How does a small protein hold on to a surface where greasy side chains lie among charged and polar ones? Covering hydrocarbon releases water, but any polar group covered along with it needs a new partner. That is the problem posed by our target, a four helix bundle protein from unclassified Planctomycetota.

Here is the target: MSGTSYRDLEVWQSSMDLAVECYNLTKEIPQGENDALAGQLQRTAASIPATIAKGQAMQNPKEFFNHLSIANGSVAELETYLQIAERLDYIDSDHIKQLKQKAETIAASISRLQKPFADKIQQ

And here is our starting minibinder, 63 residues long: DDELRELAEEFRKVIDAADNGEDADEVWAELFGDDADDDDDGSLSLAEFRIMYNMVENYLAAQ

Structure prediction before any mutation:
């Protein structure tokens, strides 16, 4: 099978892994007191691979570029929620460090995917 | 569409270079040469070049 779908994008695979790790991470947040933070972490983490997949599946280079920009914004949002959870001492700092590093790698990968299209597509 | 057609040709050159055993990252950097200042710890995979090539080709075919 040729690599013609978003499932073969390394950034999609990595962001899927990150999303699952974030869902598991929310189990460390005190139950009942910060359900909004846990929910935001989950939604934002899941939105990254979903947005990447949607952009590629539309089979349109401009839409792919635009959806990658949205996904990158979601990475920054996720990092913000991870930092909030760390500052509140809800989550182990070593665990946060690992997830932030994965998020940064994903952001870099998104930028690399956008680069070939930047000179060819107008926003 | 001429710009997208050129891009598809550039993706194809990278894919062909990788199929011939050449360094796809060097071919990519030569074609798009404006990433020299980045701290580049990663590169696009051959699978990713194929996905982007196919997406552009499918889009052009649908016009």

Every structure and binding effect we discuss is computed, with nothing measured. At the outset, the binder's first helix lies against target P116 and F117, its acidic loop pairs with target R112 and K115, and its third helix runs from target L9 to P61. Each variant is made from the best design so far, which we call the reference, and is kept only if it improves on it.

We begin with E to Y at position 48, in the third helix. The predicted verdict on binding: improved. The glutamate hydrogen bonds to the backbone of target E10, but sits near that residue's negative charge. Tyrosine rests against target L9 and L113 and bonds to the L113 backbone, probably trading repulsion for a better fit. This becomes the reference.

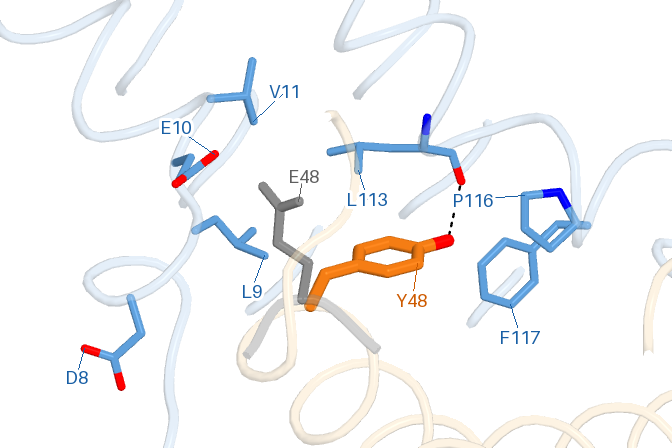
E to Y at position 48, with the old side chain gray, the new one orange, and target residues, including L9, E10 and L113, blue. The close-ups each come from a single predicted structure, whose polar contacts are dashed; only those that persist from model to model count as bonds in the text.

A to N at position 47 with M to I at position 55 is expected to make the binder much less potent. The asparagine adds target G3 to its D8 contact, while the isoleucine keeps target P61 and F64 but loses F117. Branching may fit poorly here, though either substitution could be responsible.

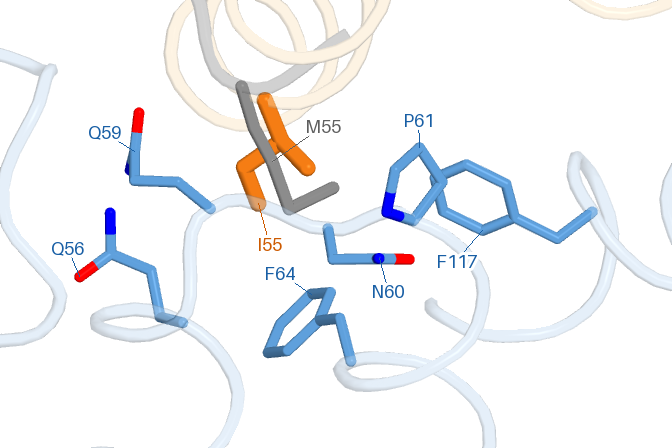
M to I at position 55, near target P61, F64 and F117.

For this binder, D to W at loop position 37 with Y to V at position 48 hinders predicted binding. Tryptophan gives up salt bridges to target R112 and K115, and valine keeps target L9 but no longer reaches L113. Both losses plausibly matter.

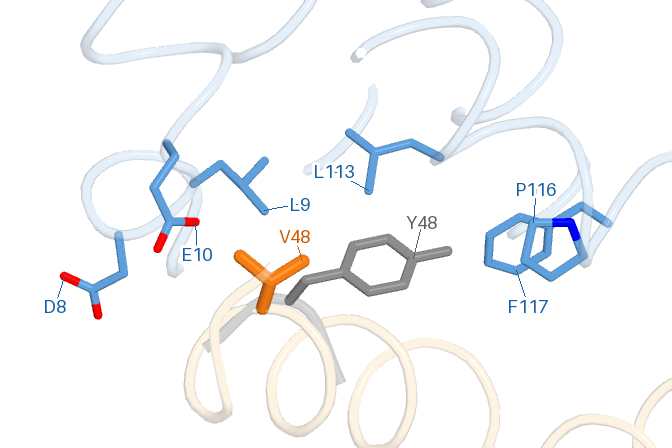
Y to V at position 48, near target L9 and L113.

Now take L to R at position 7, L to M at position 44 and I to F at position 51. The computed verdict: much worse. The original residues cover target F117, L113 and L9, respectively. Added charge or bulk might disturb them, but this variant cannot be placed reliably, so we have no new contacts to inspect.

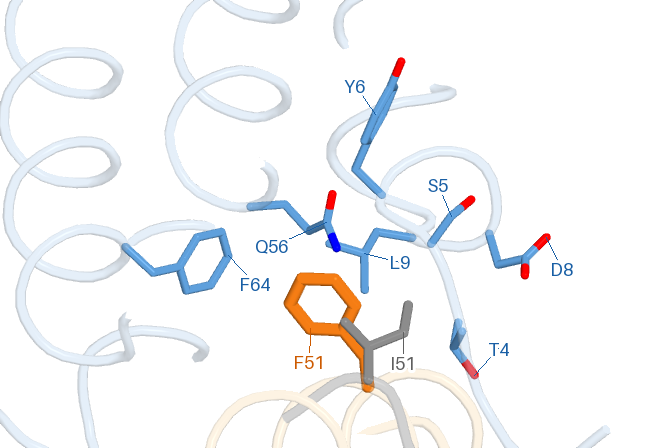
I to F at position 51, near target T4, L9 and Q56.

F to Y at position 11 with Y to W at position 59 is predicted to leave the binder less potent. On the first helix, the new tyrosine only grazes target P116 and F117, perhaps because its hydroxyl suits that greasy patch poorly. The tryptophan finds no partners beyond the existing target N60 and P61.

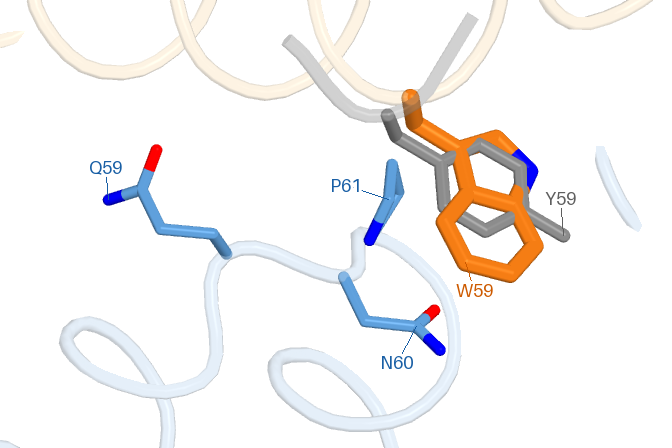
Y to W at position 59, beside target N60 and P61.

On its own, M to L at position 52 greatly hinders modelled binding. Either side chain reaches from the third helix to target F64 and F117, yet binder Y48 loses its hydrogen bond and binder V56 loses target F117. I infer that flexible methionine fits these rings in a way that branched leucine cannot copy.

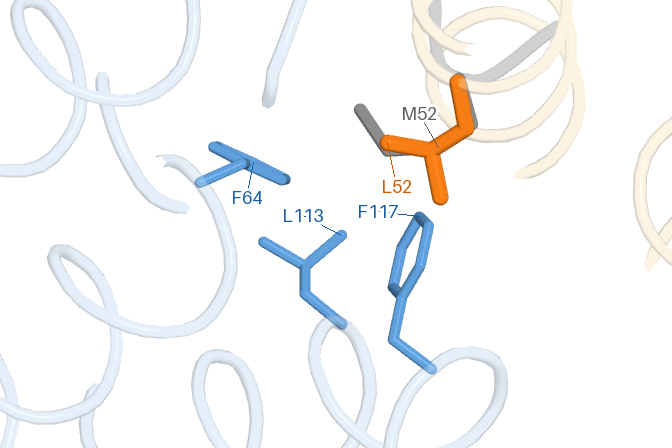
M to L at position 52, near target F64, L113 and F117.

For E to P at position 3 with N to D at position 54, the predicted verdict is improved binding. Proline, near the start of the first helix, keeps the contact with target K120, while aspartate gives up a hydrogen bond to target T4. These contacts do not explain the gain. Both substitutions enter the reference.

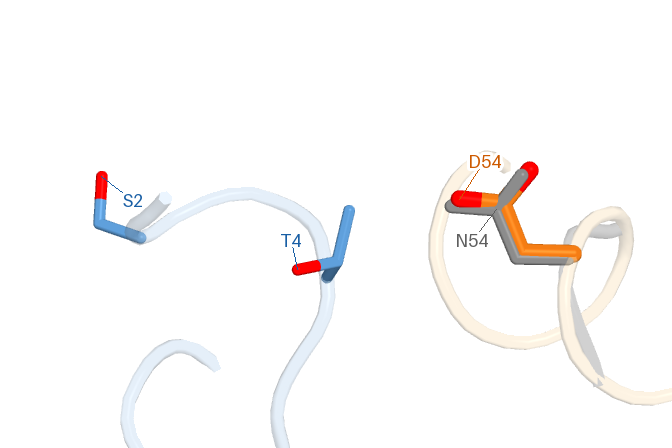
N to D at position 54, near target S2 and T4.

G to Y at position 42, I to V at position 51 and M to L at position 52 together lower the expected potency sharply. The loop tyrosine gains target S109 and a backbone hydrogen bond to R112, and valine trades target D8 for S5. Binder Y48 loses its hydrogen bond, as it does with the leucine alone.

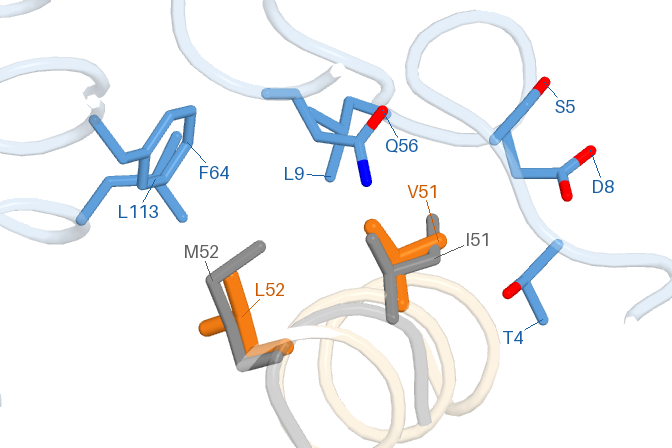
I to V at position 51 and M to L at position 52, near target L9, F64 and L113.

L to M at position 7 with Y to F at position 48 strongly hinders predicted binding. Phenylalanine still meets target L9 and L113, but has no hydroxyl to offer the backbone. The binder shifts, and its new methionine leaves target P116 and K120 for F65 and I121, so we cannot blame the hydroxyl alone.

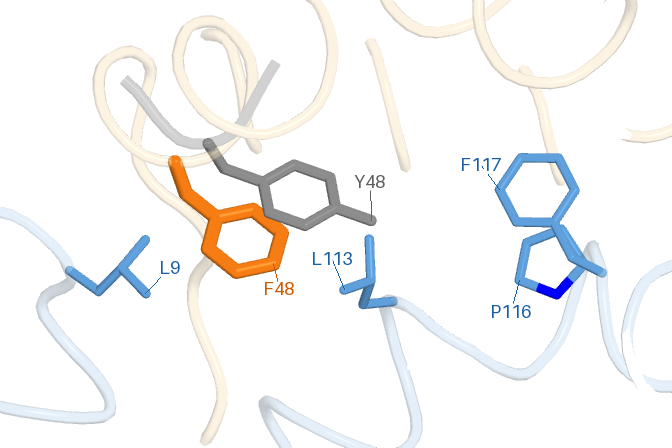
Y to F at position 48, near target L9 and L113.

Consider G to Y at position 42, S to F at position 43 and I to V at position 51. The modelled verdict: worse. Both loop rings merely brush target R112, and valine again exchanges target D8 for S5. The added aromatic surface seems to find little to cover.

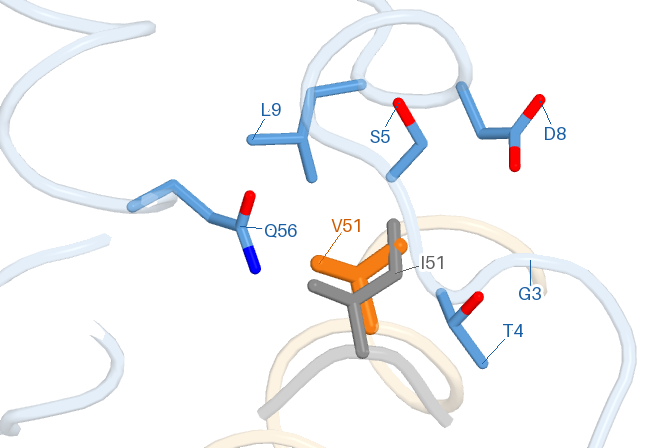
I to V at position 51, near target S5, D8 and L9.

E to M at position 6, S to K at position 43 and M to A at position 55 are predicted to make the binder more potent. Position 6 loses its salt bridge to target K120, and neither it nor the lysine holds a lasting contact. Alanine sits against target Q59, N60 and P61, while binder L4 and L7 gain target I121 and binder W28 gains target K120. The smaller residue may let the helices settle differently, though its effect is not isolated. All three join the reference.

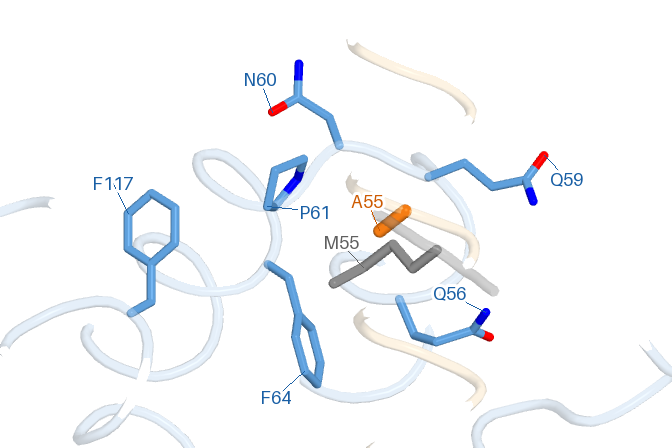
M to A at position 55, near target Q59, N60 and P61.

G to Y at position 42 with R to K at position 50 hinders computed binding. Lysine keeps target T4, and tyrosine spreads over target T105, A108, S109 and R112. But the recently gained contacts with target I121 and K120 disappear, suggesting that the loop gains at the helices' expense.

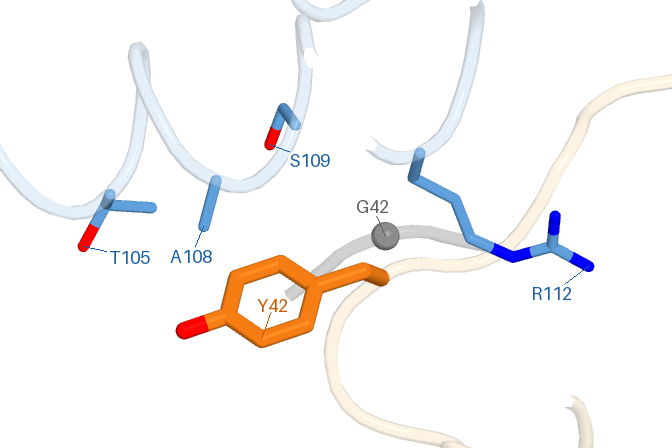
G to Y at position 42, near target T105, A108, S109 and R112.

Pair G to Y at position 42 with Y to E at position 48, and the predicted verdict is much worse. No dependable arrangement of the complex emerges. Removing the ring that meets target L113 and P116, and returning an acid near target E10, is a likely cause.

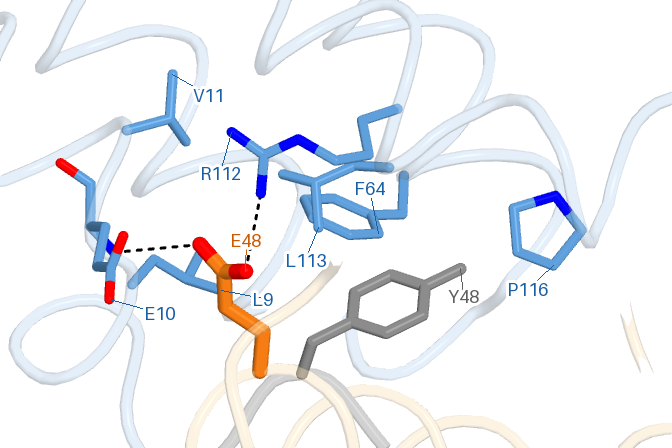
Y to E at position 48, near target E10, R112 and L113.

K to F at position 43 with Y to E at position 48 is expected to leave the binder far less potent. Its placement is again uncertain. Since the lysine has no stable target partner to lose, suspicion falls on the substitution these two variants share.

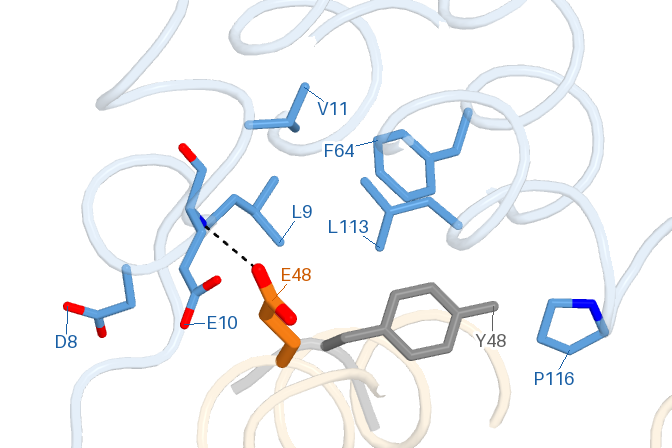
Y to E at position 48, near target L9, E10 and P116.

L to F at position 4, in the first helix, hinders predicted binding. Leucine touches target I121, and the ring adds P61, K62 and F117. However, binder L7 loses target I121, and binder W28 and F32 lose target K120. The extra bulk apparently displaces useful contacts nearby.

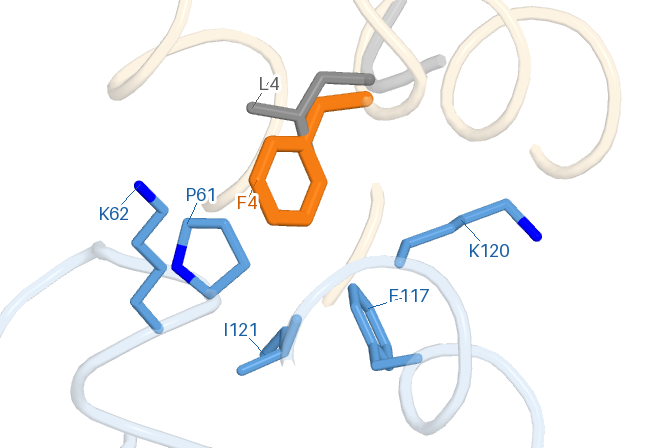
L to F at position 4, near target P61, K62 and I121.

Next come M to L at position 52 and A to M at position 55. The computed verdict: much worse. Leucine keeps target F64 and F117, and the restored methionine reaches both, but the binder shifts and its first helix loses target I121. Leucine is already costly alone, so the methionine's share is unclear.

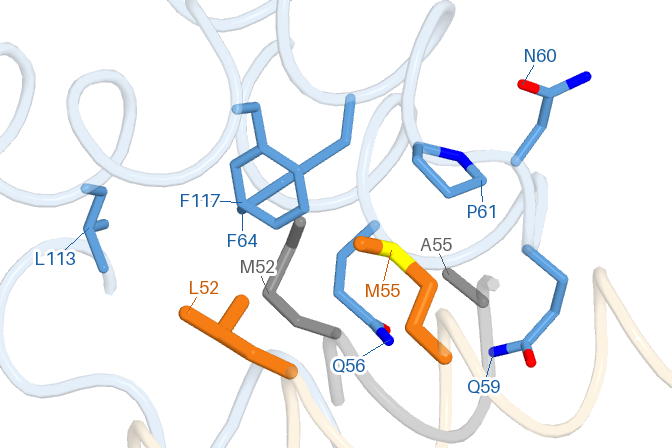
M to L at position 52 and A to M at position 55, near target F64 and F117.

L to F at position 4, Y to E at position 48 and I to V at position 51 greatly reduce the expected potency. Glutamate bonds to the backbone of target E10 instead of L113, bringing like charges together. Valine loses target T4 and S5, and with phenylalanine present, binder L7 again leaves target I121.

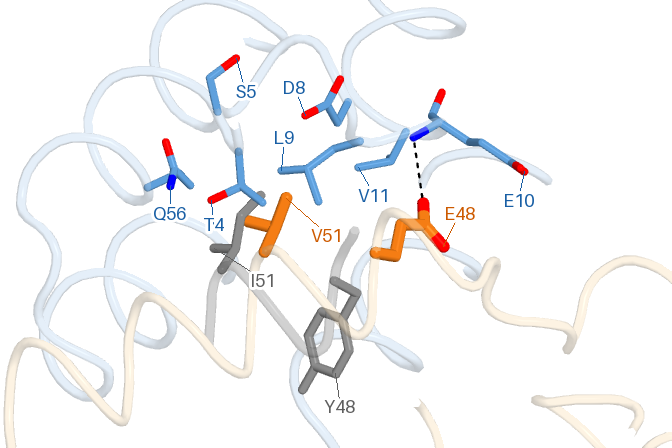
Y to E at position 48 and I to V at position 51, near target L9, E10 and Q56.

Together, M to E at position 6, I to V at position 51 and Y to W at position 59 strongly hinder modelled binding. Glutamate only skims target K120, valine keeps the same partners, and tryptophan adds target N60. Elsewhere, binder L7 loses target I121 and binder W28 and F32 lose target K120, but the contacts single out no culprit.

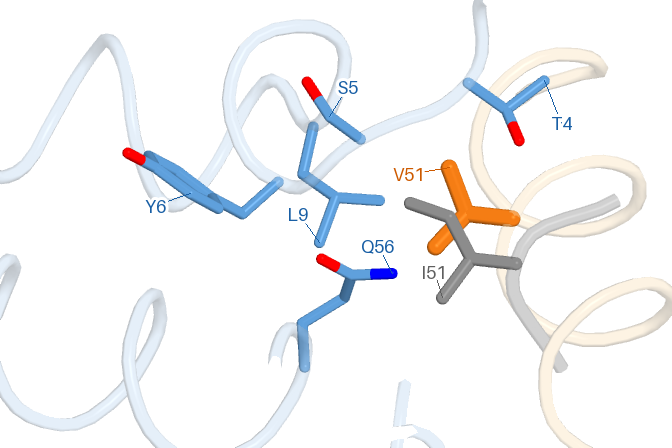
I to V at position 51, near target T4, L9 and Q56.

The best design overall therefore carries P3, M6, K43, Y48, D54 and A55, and is predicted to bind far better than the start, with a confidently modelled interface.

Its sequence is: DDPLRMLAEEFRKVIDAADNGEDADEVWAELFGDDADDDDDGKLSLAYFRIMYDAVENYLAAQ

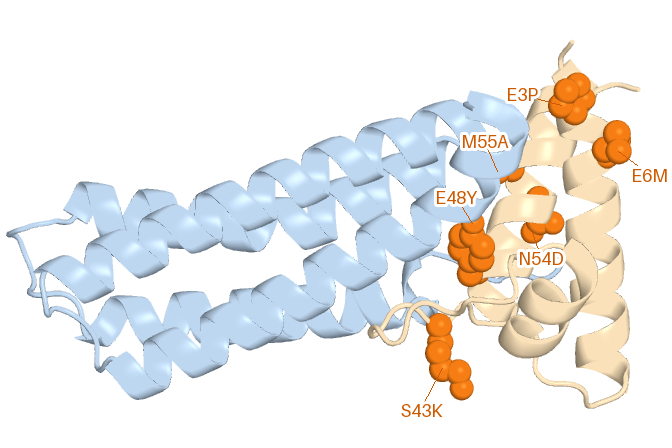
The whole final complex, with the target pale blue, the binder pale orange, and side chains that differ from the start as orange spheres.

So what does this target want? Most clearly, the predictions favor tyrosine at binder position 48, with a ring for target L113 and P116 and a hydroxyl for the backbone, and flexible methionine at 52 against target F64 and F117. They also prefer leucine to phenylalanine at 4, beside target I121.

On the weaker evidence of combined substitutions, they favor leucine at 7 and phenylalanine at 11 over the patch around target P116 and F117, isoleucine at 51 against target L9 and Q56, and a small alanine at 55 beside target P61. They argue against an acid at 48, leucine at 52, and aromatic residues at loop positions 42 and 43. In these models, a larger side chain can touch more of the target and still weaken binding, so always check what the rest of the interface gives up.